Substitutions in a Three-Helix Minibinder Against a NifU-Family Protein

The target is the SUF system NifU family Fe-S cluster assembly protein from Actinomycetota.

Target sequence: MALDEIYKETILDHYKNPRNKRELPGAELSCSRNNPLCGDEITVFVHEEDDKVAGVTFLGQGCSISQSSASMMTEAVTGKSVQDTERLIGEFRGMMAGDAEPDEDEFGELVALKGVVKYPIRVKCAVLAWDVLQEALSGGDGKAAGTAAH

Starting binder sequence: PSREERIDEIWSREERRVKEAGDLEAAMSVFFDHVFNDEAMDAAVDSPEAFEALDRRIEEAIQ

Predicted complex (target, then binder):
């Protein structure tokens, strides 16, 4: 199906050409998590200004899904208020859980990750960066929100 | 093992192989065509012959 091909191309593009994959000098908040079962590791750096996520970057390594999700995440949240960012995190988790259809205007390229829902074990890869972002915004203590879900 | 576990094993094995390839773009494109593909993955899970064919296509792409 042509739509599935567009989604695969989007994931591949973000994997090969990751956006905002770098350190963020002067970041006030950061968090790092790994998934010990599959070896994925993501660190997210956040610069917050006037209650907005003014800058977001990431570093790490892992599967193609975790890396492309992190890349898309940085573009989706930069410039949003902290409150809108936390709402988007919840909505993204809802899409990945199969509980909600995404608003395509709001989600943009993030819709490409909807296809991962069929691969339940890979859903954890898709949400990792978002869990790390949420933890970073909550104080940046080095623990991922997904760890607390145990 | 469950069907989900068999799918994840194929995914993990093939992704590791293609990530080590010299031409990452070509190898990952083949990976998405054959592993992140419902019909191809279903065939590979259910058939040793289809699994061997998938494995060979990946091997050819990473050389």

No binder described here was made or tested in the laboratory; the structures and the binding effects alike are computed predictions.

1. Judged against the starting design, F32L was predicted to confer greatly improved binding to the target. Position 32 lies in the binder's helix 2, where Phe32 had packed on the target's Ile11 and Leu12. Leu32 kept both contacts and added Lys8. Nearby, the binder's Asp23 gained contacts with the target's Tyr15 and Lys16, while Glu25 lost its salt bridge to Lys16. A smaller nonpolar side chain probably suits this greasy patch better than a bulky aromatic ring. The candidate became the current lead.

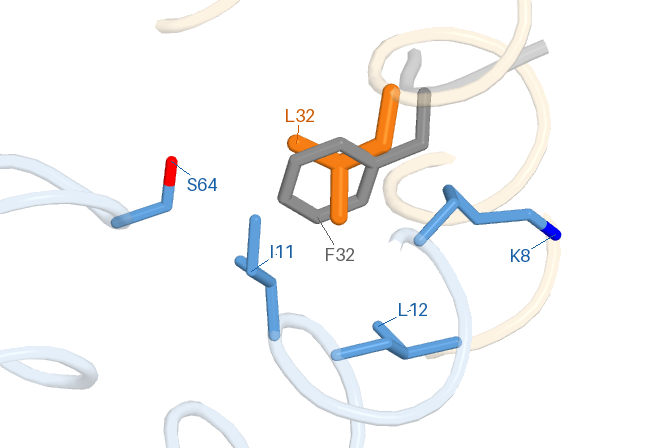
Close-up of F32L, with the old side chain in gray, the new one in orange and the target's Lys8, Ile11, Leu12 and Ser64 in blue. Throughout, dashed lines are the polar contacts of just the one model drawn; the text follows the consensus of the predictions, so the two can differ.

2. Logged next was D8N/D38R, with predicted affinity for the target improved. In helix 1, Asp8 had packed on the target's Ile121 and formed a salt bridge with Arg122; Asn8 kept the packing and replaced the salt bridge with a hydrogen bond. At the start of helix 3, Asp38 had paired with the target's Lys118. Arg38 instead hydrogen-bonded to the backbone of Lys118 and packed on Tyr119. The long arginine side chain may have helped by reaching both residues, but the two substitutions were not separated. Both were carried forward in the new lead.

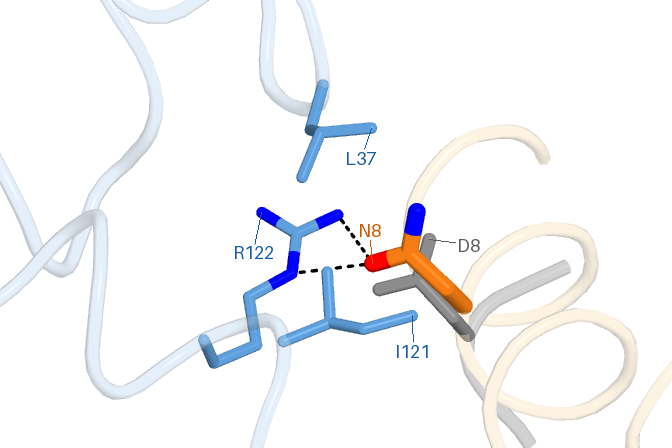
Close-up of D8N, with the target's Leu37, Ile121 and Arg122.

3. Swapping in E4R/N37Y was predicted to leave the binder a far weaker binder of the target. Glu4, near the start of helix 1, had packed on the target's Pro120, and Asn37, in the loop between helices 2 and 3, had only grazed Tyr119. The new complex could not be placed reliably, so there are no new contacts to compare. One substitution reversed a charge and the other introduced an aromatic ring; which did the harm is unresolved. The current lead stood.

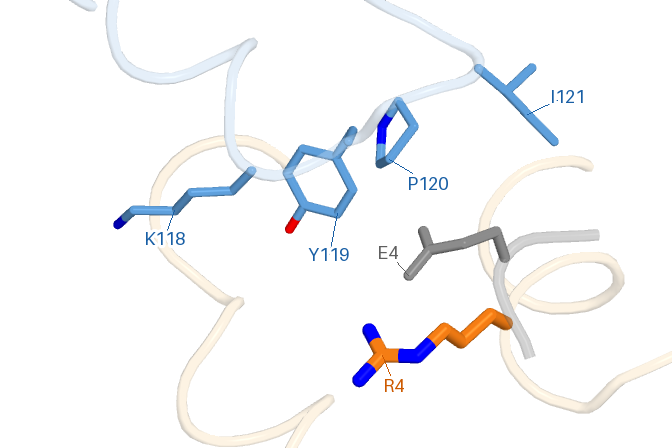
Close-up of E4R laid onto the earlier design's pose, with the target's Lys118, Tyr119, Pro120 and Ile121.

4. For binding to the target, E4D was predicted to be about neutral. Aspartate at position 4 in helix 1 still packed on the target's Pro120, just as glutamate had. The two side chains carry the same charge and differ only in length, which probably explains why so little changed. The candidate did not displace the current lead, which retained Glu4.

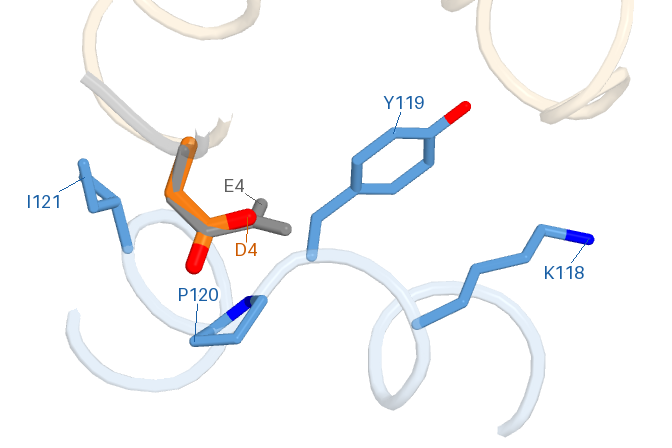
Close-up of E4D, with the target's Lys118, Tyr119, Pro120 and Ile121.

5. There was reason to expect that N8M/N37L would make binding to the target much weaker. Asn8 had packed on the target's Ile121 and hydrogen-bonded to Arg122, while Asn37 lay at the edge of Tyr119. Again the prediction settled on no dependable arrangement of the two proteins. Methionine cannot replace the side-chain hydrogen bond to Arg122, a plausible part of the loss, but the leucine in the loop may have contributed as much or more. The lead was unchanged.

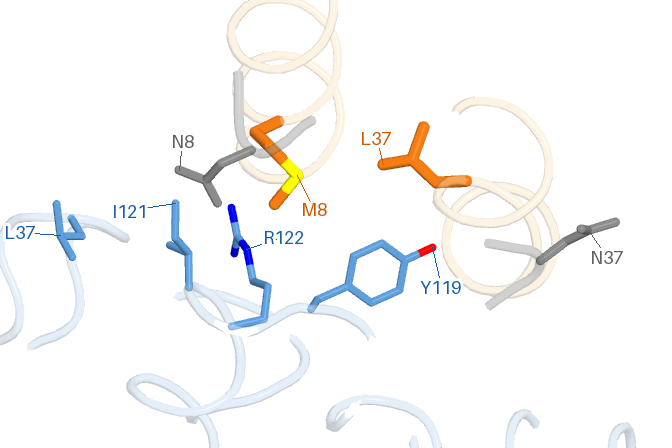
Close-up of N8M and N37L laid onto the earlier design's pose, with the target's Leu37, Tyr119, Ile121 and Arg122.

6. Judged against the current lead, E4W was predicted to confer greatly diminished binding to the target. Trp4 packed on the target's Pro120, as Glu4 had, and also reached Ile121. The listed contacts therefore do not explain the loss; if anything, they grew. The large, uncharged ring may simply be a poor fit at a position where a small acidic side chain was tolerated. The lead kept Glu4.

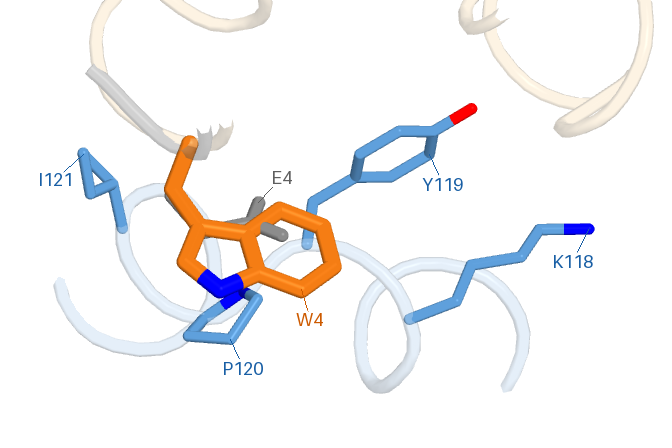
Close-up of E4W, with the target's Lys118, Tyr119, Pro120 and Ile121.

7. Logged next was N8S/E25K, with predicted affinity for the target essentially maintained. Ser8 still packed on Ile121 and hydrogen-bonded to Arg122, through its backbone as well as its side chain. In helix 2, Glu25 had formed a salt bridge with the target's Lys16; Lys25 kept only the packing. The binder's Glu15 also lost its salt bridge to Arg122. Serine, being small and polar, probably preserved what mattered at position 8, though the pair was tested only together. Neither substitution was carried forward.

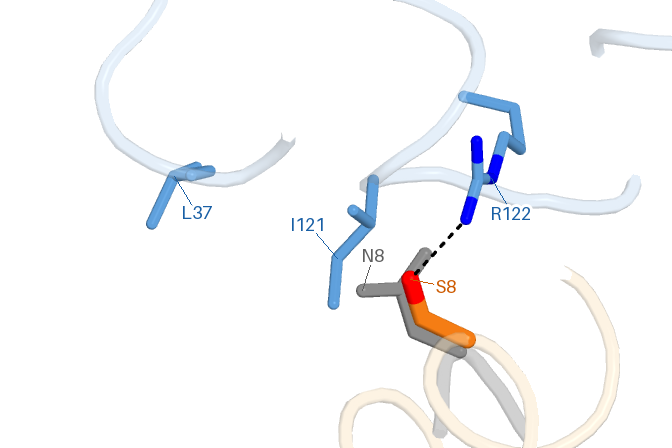
Close-up of N8S, with the target's Leu37, Ile121 and Arg122.

8. Swapping in E4D/D33K was predicted to leave the binder a stronger binder of the target. Asp4 again packed on Pro120. In helix 2, Asp33 had formed a salt bridge with the target's Lys8, whereas Lys33 merely packed on it. Elsewhere, Glu5 gained packing on Ile121 and Asp23 regained its contacts with Tyr15, while Glu25 lost its salt bridge to Lys16. Because E4D alone had made little difference in this same lead, the gain probably depended on D33K, although losing a salt bridge does not explain it. Both substitutions entered the new lead.

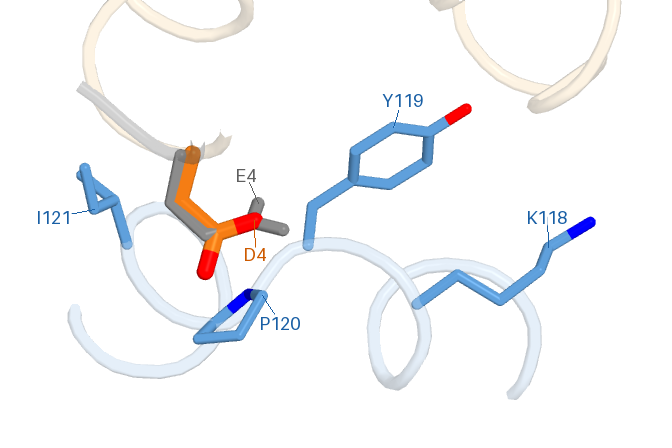
Close-up of E4D, with the target's Lys118, Tyr119, Pro120 and Ile121.

9. For binding to the target, L32V/V35Y was predicted to be strongly detrimental. Both positions lie in helix 2. Leu32 had packed on the target's Ile11 and Leu12; Val32 touched only Lys8. Tyr35 gained packing on Gly115 and Val116 and a hydrogen bond to the backbone of Val116, but the backbone hydrogen bond from position 35 to Tyr119 disappeared. The shorter valine probably gave up useful nonpolar contact, though the bulky tyrosine may share the blame. The lead was retained.

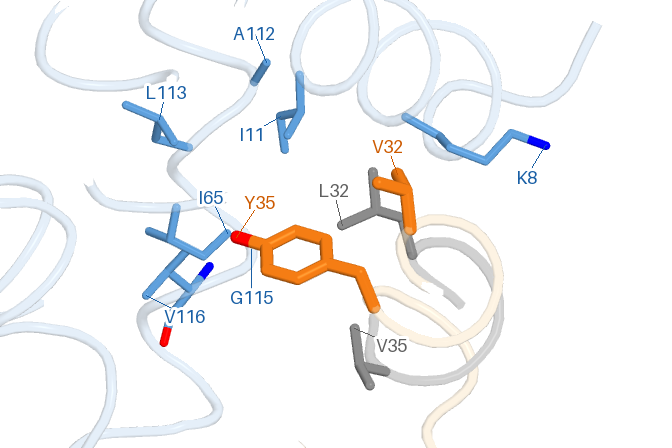
Close-up of L32V and V35Y, with the target's Lys8, Ile11, Ile65, Ala112, Leu113, Gly115 and Val116.

10. There was reason to expect that E15Q would make binding to the target much weaker. In helix 1, Gln15 kept the packing on the target's Cys63 and the hydrogen bonds to Ser64, but lost the salt bridge that Glu15 had made with Arg122. The missing negative charge is the likeliest cause. Some doubt remains, since N8S/E25K had also lost that salt bridge at little predicted cost, while keeping the glutamate itself. Glu15 stayed in the lead.

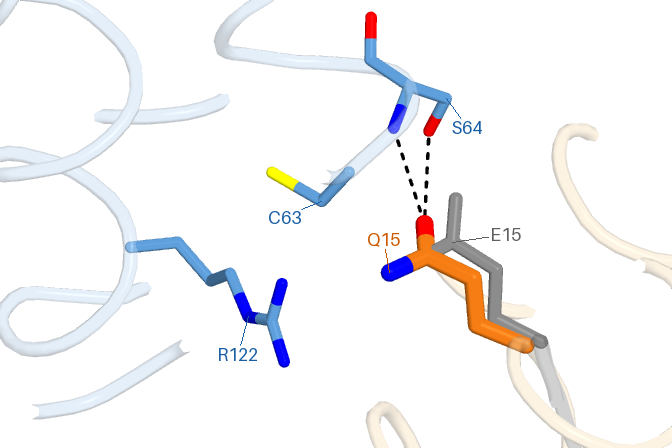
Close-up of E15Q, with the target's Cys63, Ser64 and Arg122.

11. Judged against the current lead, N37F was predicted to confer greatly diminished binding to the target. Asn37 had made only marginal contact with Tyr119 from its loop. With phenylalanine there, no trustworthy bound arrangement emerged. As the only change, it shows that this position can matter despite its slight contact. A large nonpolar ring probably suits the loop poorly, but the contacts cannot show why. Asn37 remained in the lead.

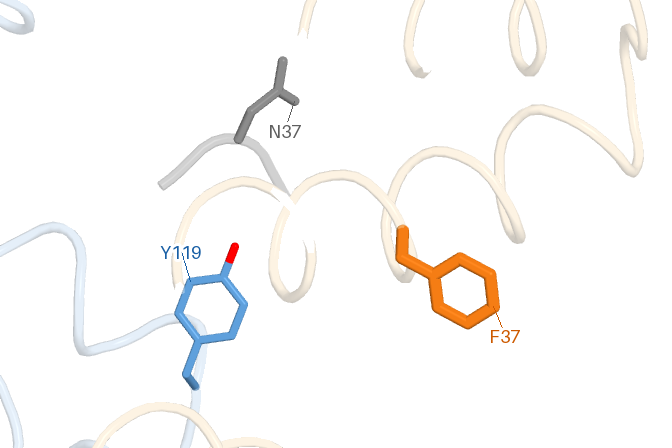
Close-up of N37F laid onto the earlier design's pose, with the target's Tyr119.

12. Logged next was K33Y, with predicted affinity for the target worsened. Tyr33 still packed on the target's Lys8 from helix 2, so the direct contact gives no explanation. Around it, Asp23 lost its contacts with Tyr15 and its backbone hydrogen bond to Lys16, while Glu25 regained a salt bridge to Lys16. The exchange of a flexible, charged side chain for an aromatic one may have disturbed this neighborhood. Lys33 was kept.

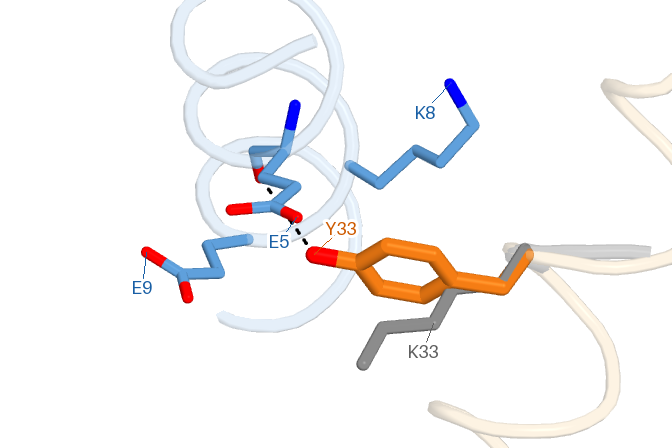
Close-up of K33Y, with the target's Glu5, Lys8 and Glu9.

13. Swapping in L32G was predicted to leave the binder a far weaker binder of the target. Leu32 had packed on Ile11 and Leu12; Gly32, with no side chain to offer, made only a glancing contact with Lys8. Asp23 also lost its contacts with Tyr15. The loss of nonpolar packing is the simplest explanation, and glycine's flexibility within a helix may have added to it. The lead retained Leu32.

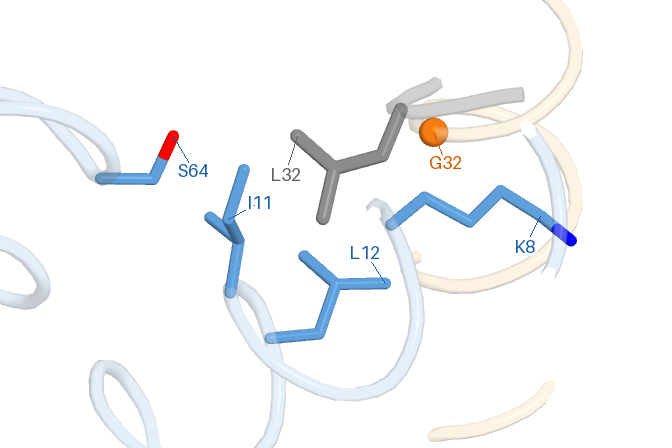
Close-up of L32G, with the target's Lys8, Ile11, Leu12 and Ser64.

14. For binding to the target, E25V/N37M was predicted to be detrimental. In the lead, Glu25 packed on the target's Leu12; Val25 packed on Lys16 instead. Met37, like Asn37, just brushed Tyr119, and Arg38 beside it lost its backbone hydrogen bond to that residue. Another nonpolar side chain in the loop may have been unhelpful, but the substitutions were not tested apart. Neither was adopted.

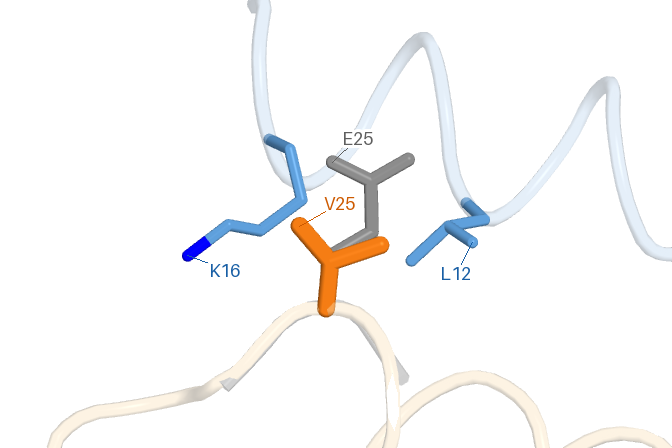
Close-up of E25V, with the target's Leu12 and Lys16.

15. There was reason to expect that D23N would make binding to the target neither appreciably stronger nor weaker. Asp23, in the loop between helices 1 and 2, had contacted Tyr15 and formed a salt bridge with Lys16. Asn23 held no lasting contact with the target. Glu25, however, regained a salt bridge to Lys16, which may have compensated for the lost charge pairing. The lead kept Asp23.

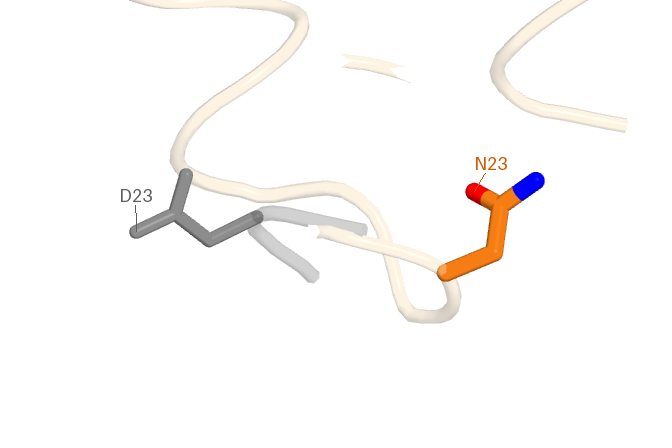
Close-up of D23N, with the old binder laid onto the new pose and no target residue close enough to be drawn.

16. Judged against the current lead, D23E/K33M was predicted to confer greatly diminished binding to the target. Neither Glu23 nor Met33 held a stable contact, and the whole binder shifted on the target. Since D23N had lost the same loop contacts at little cost, their absence alone is an unlikely explanation. The shift fits the loss better, but its cause cannot be assigned to either substitution. The lead remained in place.

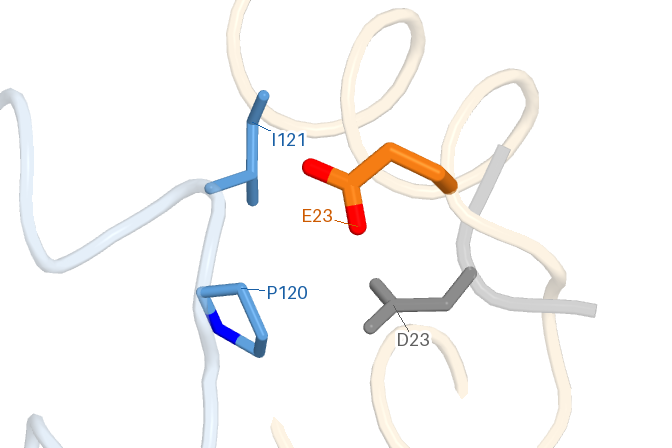
Close-up of D23E, with the old binder laid onto the new pose and the target's Pro120 and Ile121.

The best design overall was therefore the one reached with E4D/D33K, which also carries F32L, D8N and D38R. Its predicted binding was far stronger than that of the starting design.

Final binder sequence: PSRDERINEIWSREERRVKEAGDLEAAMSVFLKHVFNREAMDAAVDSPEAFEALDRRIEEAIQ

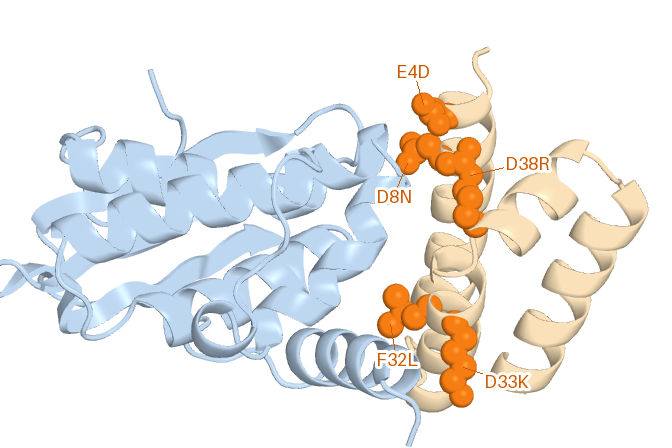
The whole final complex, with the target in pale blue, the binder in pale orange and the side chains that differ from the start as orange spheres.

What this target wants from a binder, as far as the predictions show, is a nonpolar core framed by well-placed polar groups. At position 32, they favor leucine against the target's Ile11 and Leu12: phenylalanine was worse, glycine much worse, and valine failed in a pair. At position 15, they favor glutamate, with its negative charge near Arg122. Position 8 appears to want a small polar side chain that can hydrogen-bond to Arg122; asparagine and serine both served, though always in combination. Arginine at position 38 and lysine at position 33 accompanied gains, but neither was tested alone. At position 4, a short acidic residue is favored over tryptophan. Position 23 tolerated asparagine, so its contacts seem replaceable. Above all, the predictions advise against large nonpolar side chains at position 37: phenylalanine alone was severely harmful, and every pair that replaced Asn37 lost ground. More contact was not always better, as tryptophan at position 4 showed.